# Side chain by side chain: a minibinder for a Marinomonas ferredoxin-type protein

The target, a 2Fe-2S ferredoxin-type domain-containing protein from Marinomonas: MSETCSVSLDGQIYPVSLGDNLLSALLRQGALVPHSCLAGACGSCKLYQPQGEALLACQQSVQHSLTLLSKPAERFTIALDRYEVTPLSDQWCKVAAHCSLSLPLGAVFRWQLDEQIGRSVSCSTTGDLLTFYFPTRFVEQLAEVRIEQGAQRAQLDISASHLLLYSAHNQVLAQDFQALMRQAGFEQSIVTCVIDMSSKPTALSFQRFDKALVLNDQPAALDELEQWLSDSRCRVAEFTFMTHSN

The starting design, a 68-residue minibinder: MHKRYLSPDGSVDIDLVTRKDNPDRAVVFVDVDTANGFYDPVREMPLADAEAYAKDVLANPDKYVRPR

Backbone model:
């Protein structure tokens, strides 16, 4: 009787023989494991243990039963240090803070403060100095903010059409971000529009955008934005929001 | 209150956070990234509706994703 054990990947159980290569055994069982090479050089076969480190499936011999995840179970967070704050509006400011996270212009990242969740947009990283937009109401608590590592989205793409949507209160913030996008070479691929639900966005009529970034000072509602845009037959393939839970 | 709804493969990751100014309502931060597309809105709704919405997205992500 050959010796077997079980490998759980994302809750699915796969019986495997002891000593088998982990990637090969999972692929034979039809598991969806990312891979691009068989030598482990690319890192694309990375799997995660619930309480342990990542491993490369292509480099592991199965020696015992394993529980694995295709994405990390824990959120890793980074603290901010030595920060300066520049006001932009009553609701949002620009923060320059030392931290170990490096983010390009326009990356949207998640942060935590007590039981609050928010999404902010990065302006730049120079060395270890990260500059980003942040809610003015929480500035006194910046020392307690934790930035989530690995949850960044909405990278700017020079080949895509971009829509920048903003609340009227945030015109200065939107102008600041628009200037940064122009300096980075996005001048011909960005359209900017204020959110005003009391009137149709006729300036956007019949346009289609690959990506929209929403600079909002209140919790956002995707359905309302989509309906508002559709009133002028404007479509957006992907929305990303800068907002917070309160 | 803060609840997290996470699929076993990590492709659906949702944060439901009640509002401090009105705890009968919640903000739902959705991150869905699958082979069939994305769905990552932020929505605000009554708490019971928010819980039902989060559970439905977790169980049925393909209902919500948009083709690339």
């Amino acid at each position: 009787m050959s010796e077997t054990c079980s490998v759980s990947l994302d809750g699915q159980i796969y019986p495997v023989s002891l000593g088998d290569n982990l990637l090969s055994a999972l692929l034979r069982q039809g598991a969806l494991v990312p891979h691009s090479c068989l030598a482990g050089a690319c890192g694309s076969c990375k799997l995660y243990q619930p309480q342990g480190e990542a491993l490369l499936a292509c480099q592991q011999s199965v020696q015992h039963s394993l529980t694995l995840l295709s994405k990390p179970a824990e959120r890793f967070t980074i603290a901010l240090d030595r920060y300066e704050v520049t006001p932009l509006s009553d609701q949002w400011c620009k923060v320059a803070a030392h931290c170990s996270l490096s983010l390009p212009l326009g990356a949207v990242f998640r942060w935590q403060l007590d039981e609050q969740i928010g999404r902010s947009v990065s302006c730049s990283t120079t060395g270890d100095l990260l500059t980003f937009y942040f809610p003015t109401r929480f500035v006194e608590q910046l020392a307690e903010v934790r930035i989530e590592q690995g949850a960044q989205r909405a990278q700017l793409d020079i080949s895509a059409s971009h829509l920048l949507l903003y609340s009227a209160h945030n015109q200065v913030l939107a102008q600041d971000f628009q200037a940064l996008m122009r300096q980075a070479g996005f001048e011909q691929s960005i359209v900017t529009c204020v959110i005003d639900m009391s009137s149709k966005p006729t300036a956007l009529s019949f346009q289609r955008f690959d990506k929209a970034l929403v600079l909002n000072d209140q919790p956002a509602a995707l359905d309302e934005l989509e309906q508002w845009l559709s009133d002028s037959r404007c479509r957006v393939a992907e929305f990303t929001f800068m907002t917070h839970s309160n | 209150m803060h609840k997290r709804y996470l699929s076993p493969d990590g492709s659906v990751d949702i944060d439901l956070v009640t509002r401090k100014d009105n705890p009968d309502r919640a903000v739902v931060f959705v991150d869905v990234d699958t082979a069939n597309g994305f769905y990552d809105p932020v929505r605000e709704m009554p708490l019971a509706d928010a819980e039902a919405y989060a559970k439905d997205v977790l169980a049925n992500p393909d209902k919500y994703v948009r083709p690339r």

The binder's four strands meet a mixed surface on the target: a basic patch (R75, R110, R119, R153), strand residues including I117, F241 and T243, and a helix carrying P219, L222, D223 and E226. All structures and outcomes here come from computer prediction, with nothing measured at the bench.

Each mutant is built on and compared with the incumbent, the best design so far. Mutations always refer to binder residues.

## 1. What does R43H do?

Result: The predicted effect is negative. R43, on strand 4, forms a salt bridge with the target's D223. Histidine is shorter and mostly neutral, so it probably cannot replace that pairing, though the mutant's pose is too uncertain to tell.

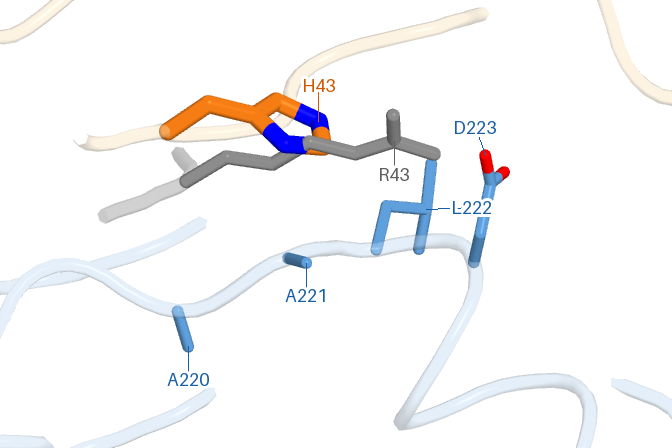
R43H near the target's L222 and D223, with the old side chain gray, the new one orange and target residues blue. Throughout, dashed lines are the polar contacts of just the one model drawn; the text follows the consensus of the predictions, so the two can differ.

## 2. How do V17W and F38Y fare together?

Result: The pair is predicted to be severely damaging. V17 on strand 2 rests against the target's I117 and S245, and F38 on strand 4 against its E238. Tryptophan adds bulk and tyrosine a hydroxyl, but no reliable pose emerges, and neither can be blamed individually.

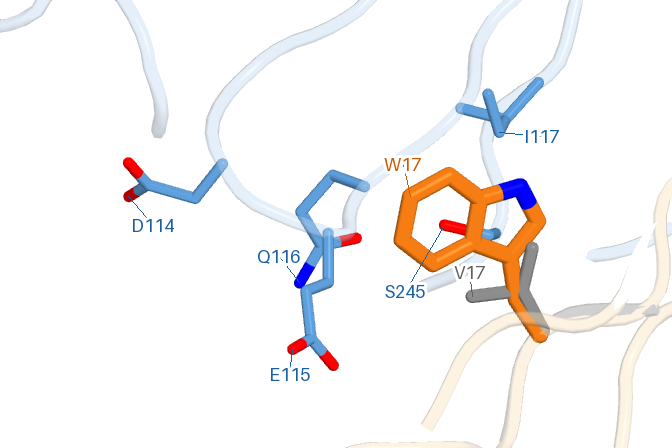
V17W laid onto the earlier design's pose, near the target's I117 and S245.

## 3. What happens with V30D?

Result: This is a much poorer predicted binder, with no dependable placement. V30, on strand 3, hydrogen-bonds to the target's R119 through its backbone. Aspartate has the same backbone atoms but favors strands less than valine, so it may unsettle the binder's sheet.

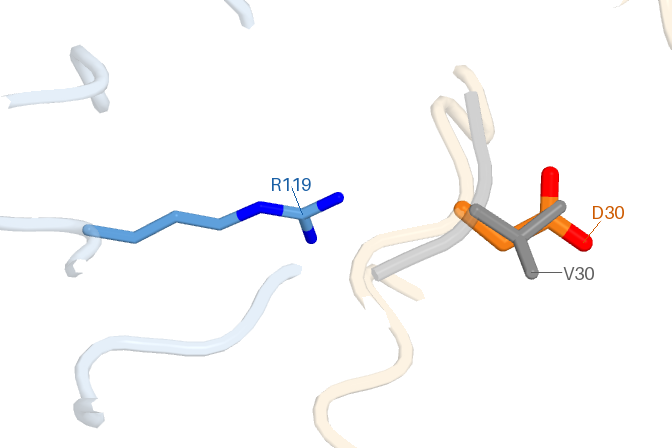
V30D laid onto the earlier design's pose, beside the target's R119.

## 4. How does V32P play out?

Result: The predicted effect is strongly negative. V32 only grazes the target's R153, and the mutant's position is uncertain, so contacts explain little. Proline lacks a backbone NH and may distort strand 3.

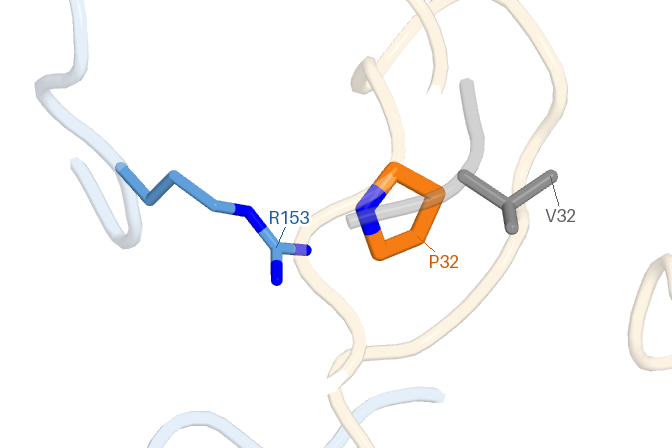
V32P beside the target's R153.

## 5. What follows from F29I?

Result: F29I is predicted to be damaging. From strand 3, the phenylalanine ring spans the target's I117, R119, T243, H244 and S245. Isoleucine reaches only I117, suggesting that this spot needs breadth as well as hydrophobicity.

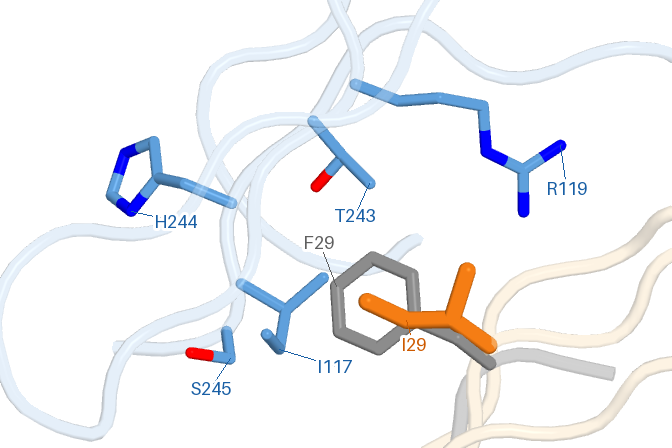
F29I among the target's I117, R119, T243, H244 and S245.

## 6. What about R43K?

Result: The mutant is a better predicted binder and becomes the incumbent. Lysine keeps the salt bridge with the target's D223, offering the reach and charge that histidine lacks. The contacts do not show why it beats arginine, especially as the binder's D13 loses its bridge to R75.

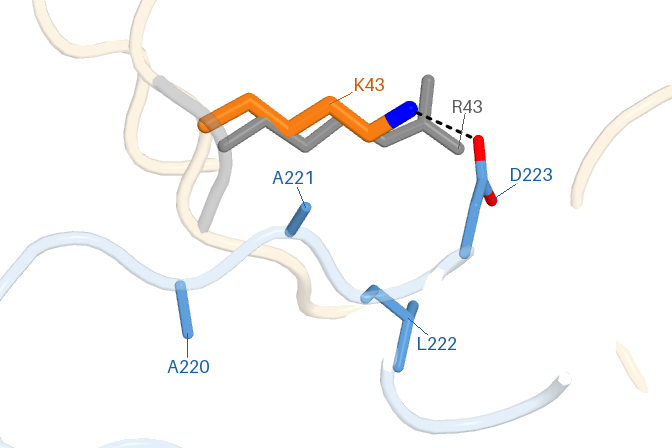
R43K near the target's L222 and D223.

## 7. What does D31W do?

Result: Its predicted effect is negative. On strand 3, D31's salt bridges with the target's R110 and R119 give way to tryptophan packing against R119, A151, Q152 and R153. Other contacts come and go, with the binder's M1 losing its hydrogen bond to E115. In this setting, the packing apparently fails to repay the losses.

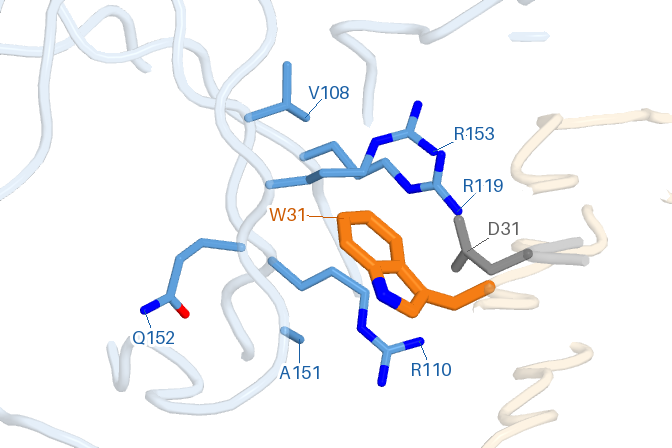
D31W near the target's R110, R119, A151, Q152 and R153.

## 8. How does V30F fare?

Result: V30F is predicted to be highly damaging, although the backbone hydrogen bond to the target's R119 survives. The binder's Y39 and V42 lose contact with L222 and P219, respectively. With both aspartate and phenylalanine faring badly, compact valine may be supporting the binder's own structure.

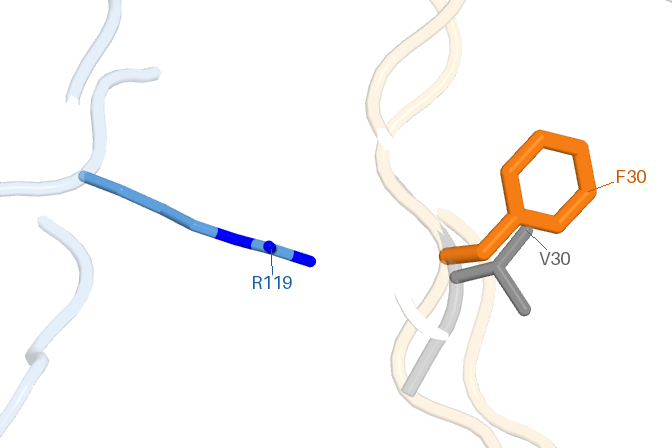
V30F beside the target's R119.

## 9. What comes of F38L?

Result: Predicted binding is far poorer. In the incumbent, F38 lies against the target's R153 and E238, while leucine touches only E238, and the M1 hydrogen bond to E115 also goes. A flat ring probably suits the arginine better than a branched aliphatic group does.

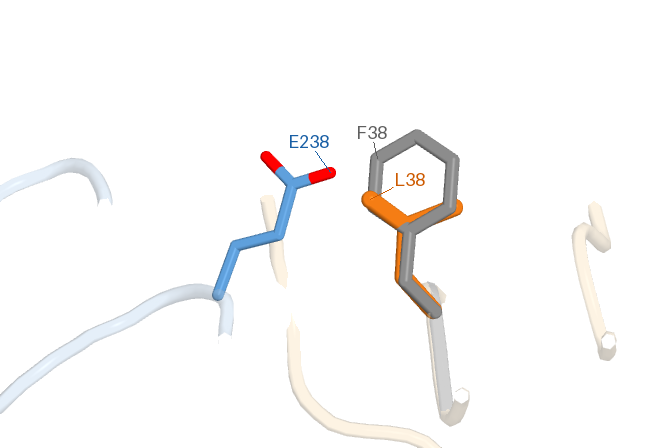
F38L beside the target's E238, with the old binder laid onto the new pose.

## 10. What is the effect of P41R?

Result: It is predicted to be advantageous, and joins K43 in the incumbent. Arginine keeps proline's contact from strand 4 to the target's L222 and adds a salt bridge with E226. A long stem with a charged tip plausibly suits this partly greasy, partly acidic helix. The pose also shifts, rearranging contacts around the target's R75 and R110, so the new bridge may not be the whole explanation.

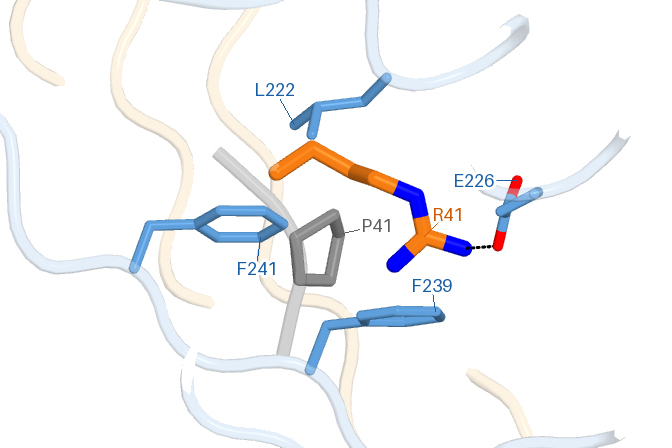
P41R near the target's L222, E226, F239 and F241.

## 11. Where does D15T lead?

Result: The predicted effect is sharply negative. Threonine still touches the target's I117 from strand 2, but aspartate's salt bridge with R110 becomes a neutral hydrogen bond. The binder's H2 and R4 also lose packing on I117 and R110, respectively. Negative charge seems to help anchor this region.

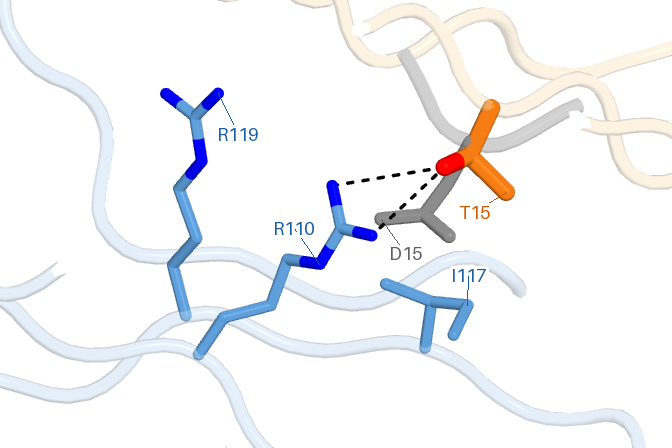
D15T near the target's R110, I117 and R119.

## 12. What happens with V42Y?

Result: This mutant is a far poorer predicted binder. Tyrosine on strand 4 meets the same target residues as valine (P219, F241 and T243), but the binder moves and its V27 leaves P219. The larger ring may fit only by displacing the rest of the interface.

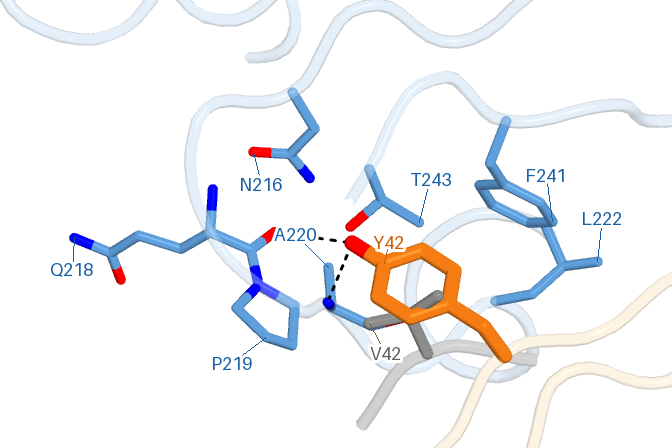
V42Y among the target's P219, L222, F241 and T243.

## 13. How does R4A play out?

Result: R4A is predicted to be very damaging. R4, on strand 1, sits near like charges on the target's R75 and R110, yet it packs against R110 and forms a salt bridge with E148. Alanine merely brushes R75, and the pose shifts. Arginine's contacts appear to outweigh any repulsion.

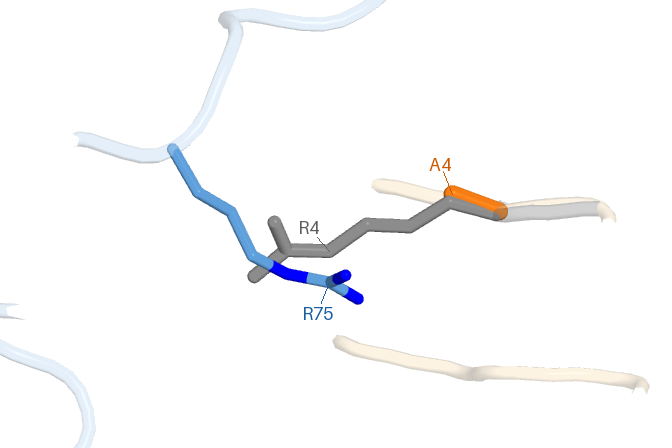
R4A beside the target's R75, with the old binder laid onto the new pose.

## 14. What about D9G?

Result: D9G is predicted to be tolerated, with essentially no change, so the incumbent stays. This loop position gives up a salt bridge with the target's K46 and only skims G52, while the binder's K20 gains a backbone hydrogen bond to N246. The lost bridge may be dispensable, or its loss offset.

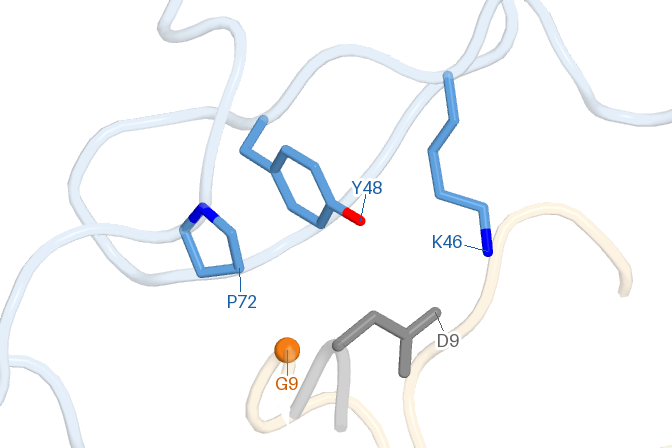
D9G near the target's K46, Y48 and P72.

## 15. What do P8A and D31W do together?

Result: The predicted effect is positive, and both are kept. Loop position 8 has no lasting target contact before or after. Position 31 trades a salt bridge with the target's R153 for packing on A151, Q152 and R153, and the binder's K20 gains the hydrogen bond to N246.

D31W alone fared worse in mutant 7, but that was before P41R, when D31 paired with R110 and R119. The shifted pose may make aspartate cheaper to lose, or P8A may help. Neither mutation can claim the credit alone.

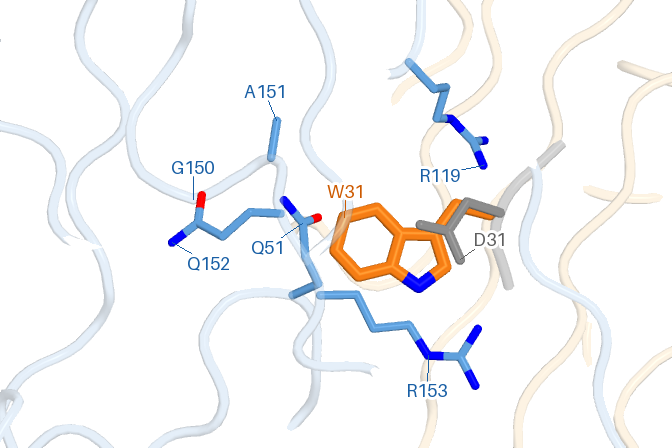
D31W near the target's R119, A151, Q152 and R153.

## What this target wants

The best design carries P8A, D31W, P41R and R43K. It is a far better predicted binder than the start, with a confidently modelled interface.

Its sequence: MHKRYLSADGSVDIDLVTRKDNPDRAVVFVWVDTANGFYDRVKEMPLADAEAYAKDVLANPDKYVRPR

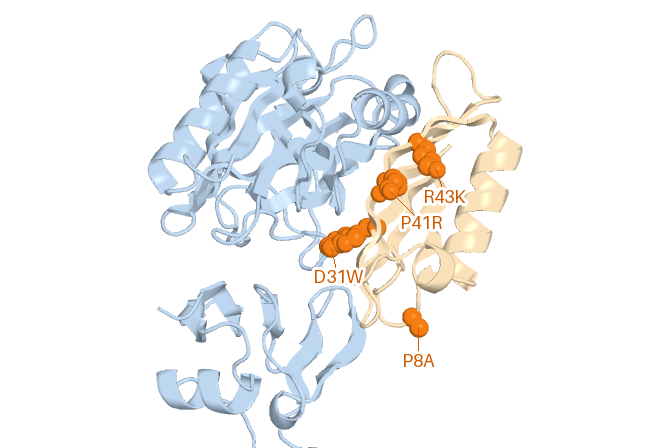
The final complex, with the target pale blue, the binder pale orange and side chains that differ from the start as orange spheres.

The predictions favor phenylalanine at binder position 29, across the target's I117, R119, H244 and S245, and at 38, against R153 and E238. They prefer compact valine at 42, between the target's helix and F241 and T243. Tryptophan at 31 is favored only conditionally, in the design that also has A8 and R41.

Among charges, they favor aspartate at 15 for the target's R110, arginine at 4 for E148, and long basic side chains facing the acidic helix: R41 at E226 and K43 near D223.

They argue against trimming 4, 29 or 38, neutralizing 15, putting histidine at 43, enlarging 42, or combining V17W with F38Y. They also favor leaving V30 and V32 alone, as these valines may matter more for the binder's shape than for their contacts.